A minibinder for a response regulator receiver domain

The starting design was a 92-residue minibinder that rested its first and third helices against a response regulator receiver domain-containing protein from Hymenobacteraceae. All structures and binding outcomes described here were computed, not measured.

Target sequence: MHSYIIDDDHVSVFLTEQALRVEGVPKVTTFLSPEEALDRLKQEIPDKLPDFVLLDLNMPAMSGWELLDKLEPYEEEILNNTRVYILTSSLDHGDSAKSSDYSLVHGFIHKPLDREDVQTILAQIEDNKQSL

Starting binder: NNPGYSAAERALLYRLALEKFMALVRDAARKAKELKAKGQADKVEDLIEEFEEQVEDLFEEYNLNDPEARPEKDILERGMELMIKMVRAEMQ

On binder helix 1, Tyr14, Arg15 and Leu18 gathered around target Val22, with Leu18 also reaching target Gln18. Binder Arg15 formed a salt bridge with target Glu23 but lay near the like charge of target Arg115. Further along, binder Phe21, Met22 and Val25 covered target Leu15, Met22 also met target Ala19, and binder Arg26 leaned on target Pro112. From helix 3, Ile75 touched target Phe14 and Gln18, Leu82 touched target Phe14, and Met86 touched target Val11. This design served as the first running best.

The Gly79→Tyr mutant was built from the starting design and was predicted to be the weaker binder. Gly79, on helix 3, had only grazed target Phe14, and with tyrosine there the binder could not be placed reliably. A large ring probably lacked room where the helix passed the target. Glycine stayed.

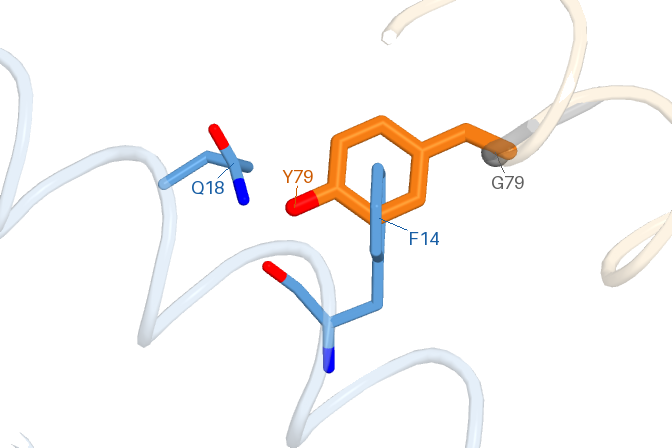
Gly79→Tyr near target Phe14 and Gln18, with the mutant laid onto the earlier pose, the old side chain in gray, the new one in orange and target residues in blue. Each close-up shows one of several predicted models, with close polar atoms joined by dashes; a bond that most other predictions lack is treated as absent in the text.

When Glu19→Arg was made on helix 1, predicted binding went up sharply. The glutamate had only brushed target Arg115, whereas the arginine lay against Pro112 in a target loop, and the binder shifted position. Binder Arg15 traded its salt bridge with target Glu23 for one with Asp114 and escaped target Arg115. Binder Leu18 gained target Pro112 and binder Met22 gained target Ser12, while binder Tyr14 left target Val22. Arginine's long aliphatic stem can lie along a proline ring, and its charge may suit this acidic target, but the benefit plausibly came from the whole rearrangement. This mutant became the running best.

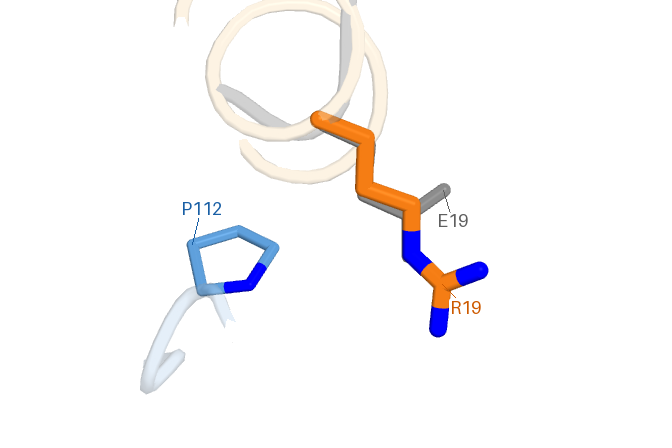
Glu19→Arg beside target Pro112, with the old binder laid onto the new pose.

The Leu18→Met mutant was expected to bind more weakly than the running best. On helix 1, leucine had spanned target Leu15 and Pro112, but methionine kept only the proline. The branched side chain seemed better shaped to bridge the target's helix and loop, and it was retained.

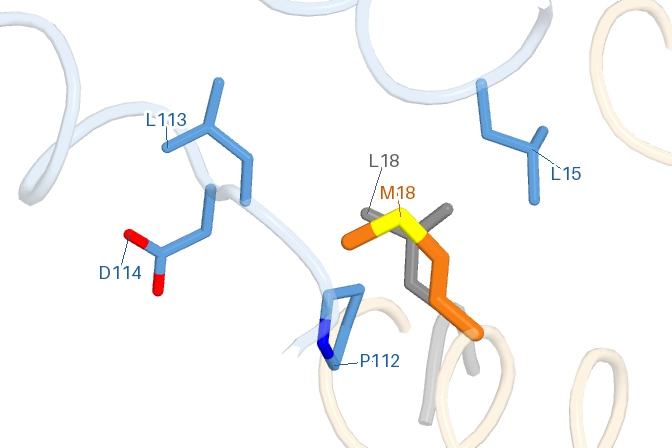
Leu18→Met with target Leu15, Pro112, Leu113 and Asp114.

Leu82→Met, built on helix 3 of the running best, gave a weaker binder in the prediction. Both side chains reached target His10, Val11 and Phe14, so the contacts alone did not explain the loss. Flexible methionine may have filled the space less snugly. The mutation was dropped.

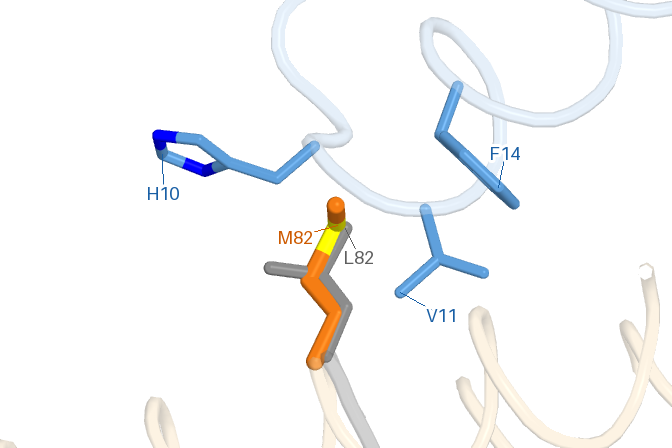
Leu82→Met with target His10, Val11 and Phe14.

With Leu82→Phe, computed binding fell steeply. Leucine had nestled among target His10, Val11 and Phe14, but the mutant gave no dependable arrangement of the complex. Together with the methionine result, this suggested that the site needed leucine's shape as well as its hydrophobicity, and Leu82 remained.

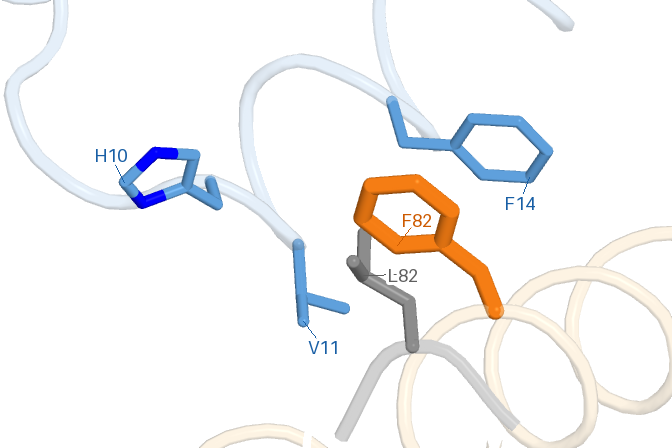
Leu82→Phe with target His10, Val11 and Phe14.

The Arg78→Leu mutant was predicted to bind far more weakly than the running best. Arg78, on helix 3, had rested against target Phe14, and after the mutation the binder's placement became uncertain. Leucine can pack against a ring but has no polar tip, which may have mattered if this position was partly exposed to water. It was not kept.

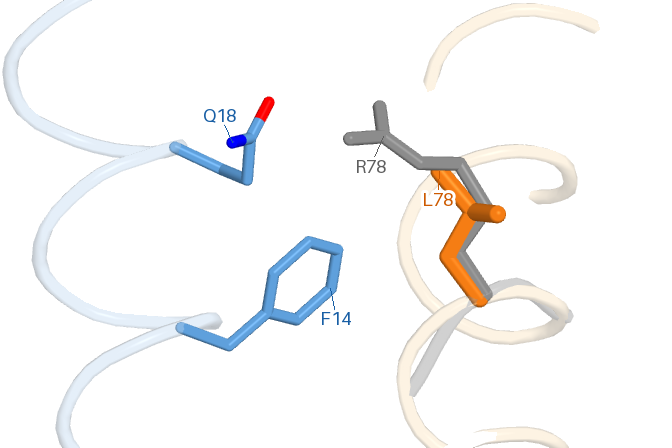
Arg78→Leu near target Phe14 and Gln18, with the mutant laid onto the earlier pose.

The Arg78→Ser mutant, built from the same running best, was modelled as neither clearly stronger nor weaker. Serine still contacted target Phe14, so arginine's length and charge appeared dispensable when the replacement was small and polar. The running best kept Arg78.

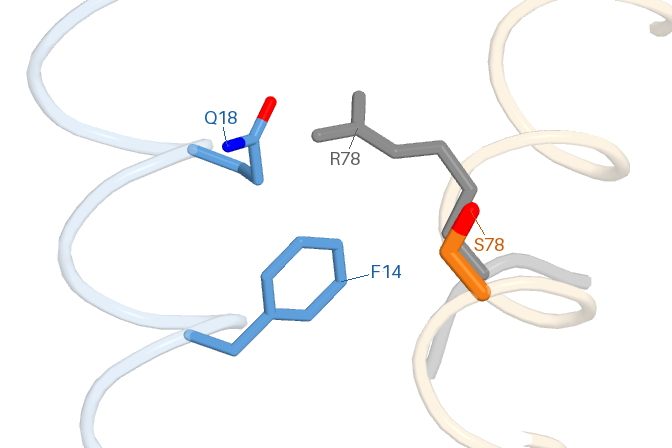
Arg78→Ser near target Phe14 and Gln18.

When Met83→Ala was made on helix 3, predicted binding rose. Methionine had pressed against target Val11, which alanine scarcely reached, and binder Arg26 also lost a hydrogen bond to target Ser89. These losses did not explain the gain, though removing bulk may have let the helix settle more comfortably. Ala83 joined Arg19 in the running best.

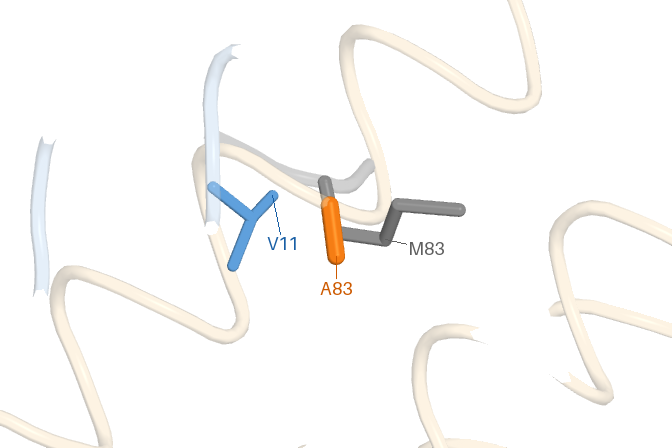
Met83→Ala beside target Val11.

The Arg78→Val mutant was expected to show weaker binding than this new running best. Valine preserved the contact with target Phe14, and binder Ile75 gained one with the same ring, so the added packing did not amount to an advantage. Valine's nonpolar surface and modest helix propensity may both have counted against it. It was set aside.

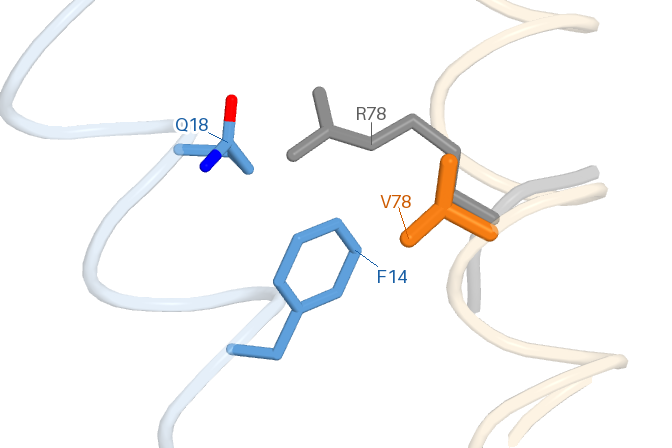
Arg78→Val near target Phe14 and Gln18.

Arg78→Trp was introduced into the running best and yielded a weaker predicted binder. Tryptophan met target Phe14 just as arginine had, leaving no obvious cause in the contacts. Since leucine, valine and tryptophan all lost ground while serine held level, the position seemed to prefer a polar residue despite its aromatic neighbor. Arginine stayed.

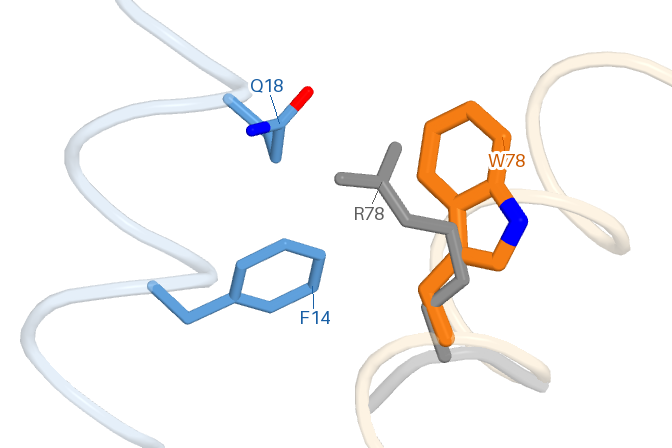
Arg78→Trp near target Phe14 and Gln18.

With Met80→Arg on helix 3, modelled binding dropped a long way. Neither residue made a consistent contact with the target, so the interface offered no direct explanation. Methionine may have supported the binder's own helical packing, where a charge would be costly. The mutation was discarded.

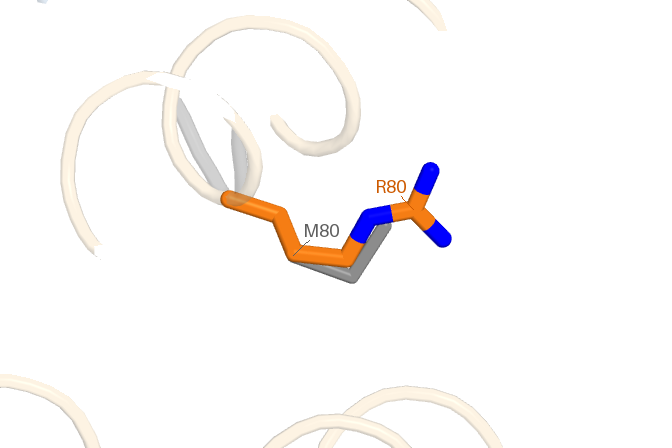
Met80→Arg, with no target residue near enough to be drawn.

The Leu76→Phe mutant was predicted to bind much more weakly than the running best. Leu76, also on helix 3, had skimmed target Leu15, while phenylalanine found no lasting partner on the target. So light a contact hardly accounted for so large a loss, and the bulkier ring may instead have disturbed the fit between binder helices. Leucine was retained.

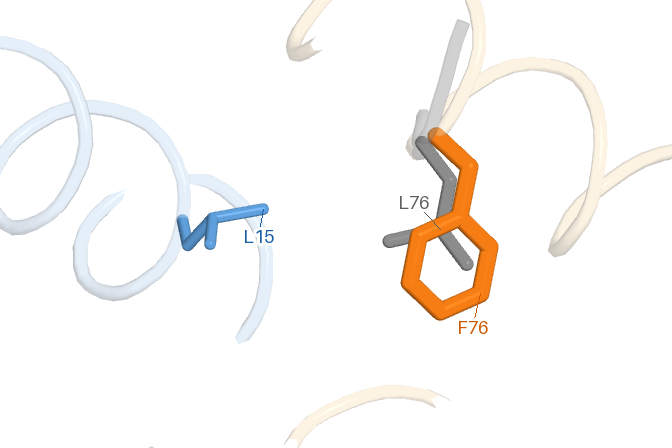
Leu76→Phe near target Leu15.

The Arg26→His mutant was built from the running best and was computed to be the stronger binder. On helix 1, arginine had been making only glancing contact with target Ser89. Histidine formed a hydrogen bond to Asp9 in a target loop, and binder Met22 gained contact with target Val11. The shorter, stiffer side chain probably held a donor at a suitable distance from the carboxylate. His26 was carried forward with Arg19 and Ala83.

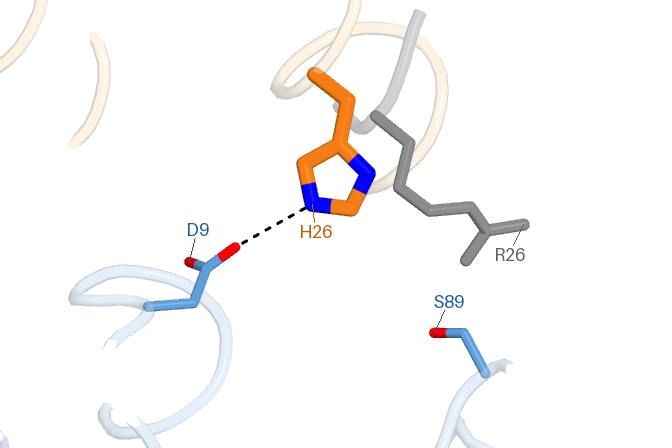
Arg26→His with target Asp9 and Ser89.

When Gly79→Ala was made in this binder, predicted binding stayed about the same. Glycine had lightly touched target Val11 and Phe14, whereas alanine sat against target Phe14 and Leu15. There was apparently room for a methyl group, unlike the tyrosine ring tried in the starting design, but filling it brought no clear benefit. Glycine remained.

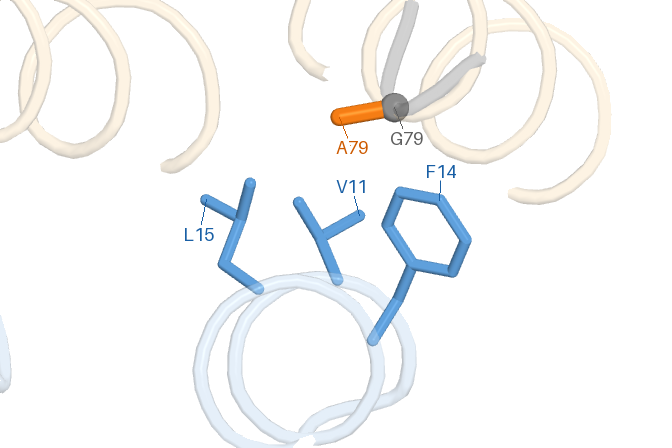
Gly79→Ala with target Val11, Phe14 and Leu15.

The His26→Val mutant was expected to show far weaker binding than the running best. Valine's side chain could not hydrogen-bond to target Asp9 and held no other stable contact. Binder Leu18 also lost target Leu15, and binder Met22 lost target Val11 and Ser12. A new salt bridge from binder Arg15 to target Glu116 did not compensate. Histidine, which seemed to help seat helix 1, was kept.

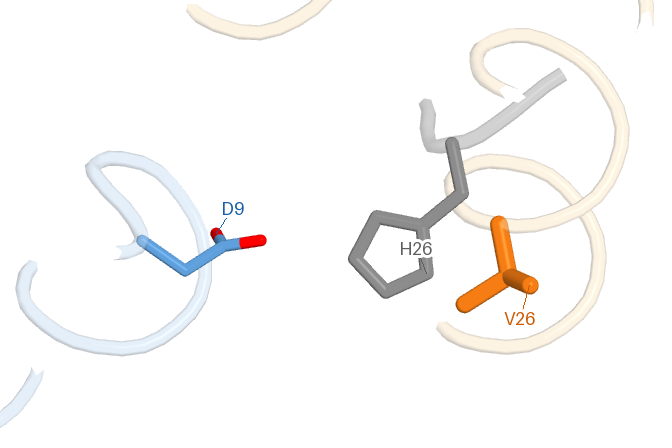
His26→Val beside target Asp9.

The Leu18→Pro mutant, made from the running best, was by far the weaker binder in the prediction. Where leucine had bridged target Leu15 and Pro112, proline only grazed the latter, and the binder moved on the target. Proline has little reach and lacks the backbone NH that a helix uses for hydrogen bonding, so it probably harmed both the packing and helix 1 itself. It was not adopted.

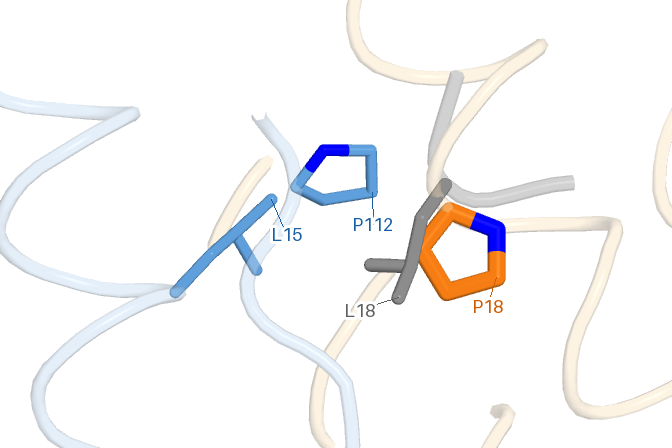
Leu18→Pro with target Leu15 and Pro112.

The best design overall carried Glu19→Arg, Arg26→His and Met83→Ala. It was predicted to bind far better than the starting design, and its interface was modelled with confidence.

Final binder: NNPGYSAAERALLYRLALRKFMALVHDAARKAKELKAKGQADKVEDLIEEFEEQVEDLFEEYNLNDPEARPEKDILERGMELAIKMVRAEMQ

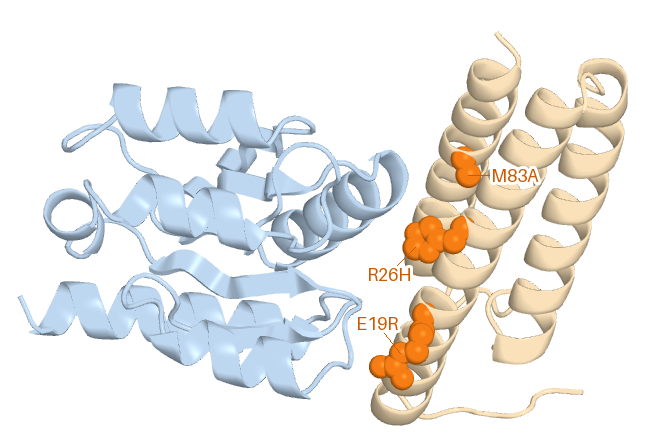
The whole final complex, with the target in pale blue, the binder in pale orange and the side chains that differ from the start as orange spheres.

For this target, the predictions favored hydrophobic coverage of the helix bearing His10, Val11, Phe14 and Leu15. Binder Leu18, Phe21, Met22 and Val25 supplied it from helix 1, and Ile75, Leu82 and Met86 from helix 3. Of these, only positions 18 and 82 were varied, and leucine fared best at both. Toward the target's loops, the favored design offered Arg15 for a salt bridge with target Asp114, Arg19 to lie along target Pro112, and His26 for a hydrogen bond with target Asp9.

On binder helix 3, the predictions also favored a polar arginine or serine at 78, a small glycine or alanine at 79, and alanine over methionine at 83. They disfavored aromatic bulk at 76, 79 and 82, hydrophobic replacements at 78, and arginine in place of Met80, even though that residue had no regular partner on the target. On helix 1, the changes to avoid were methionine or proline at 18, which broke the bridge between target Leu15 and Pro112, and valine at 26, which gave up the hydrogen bond to target Asp9.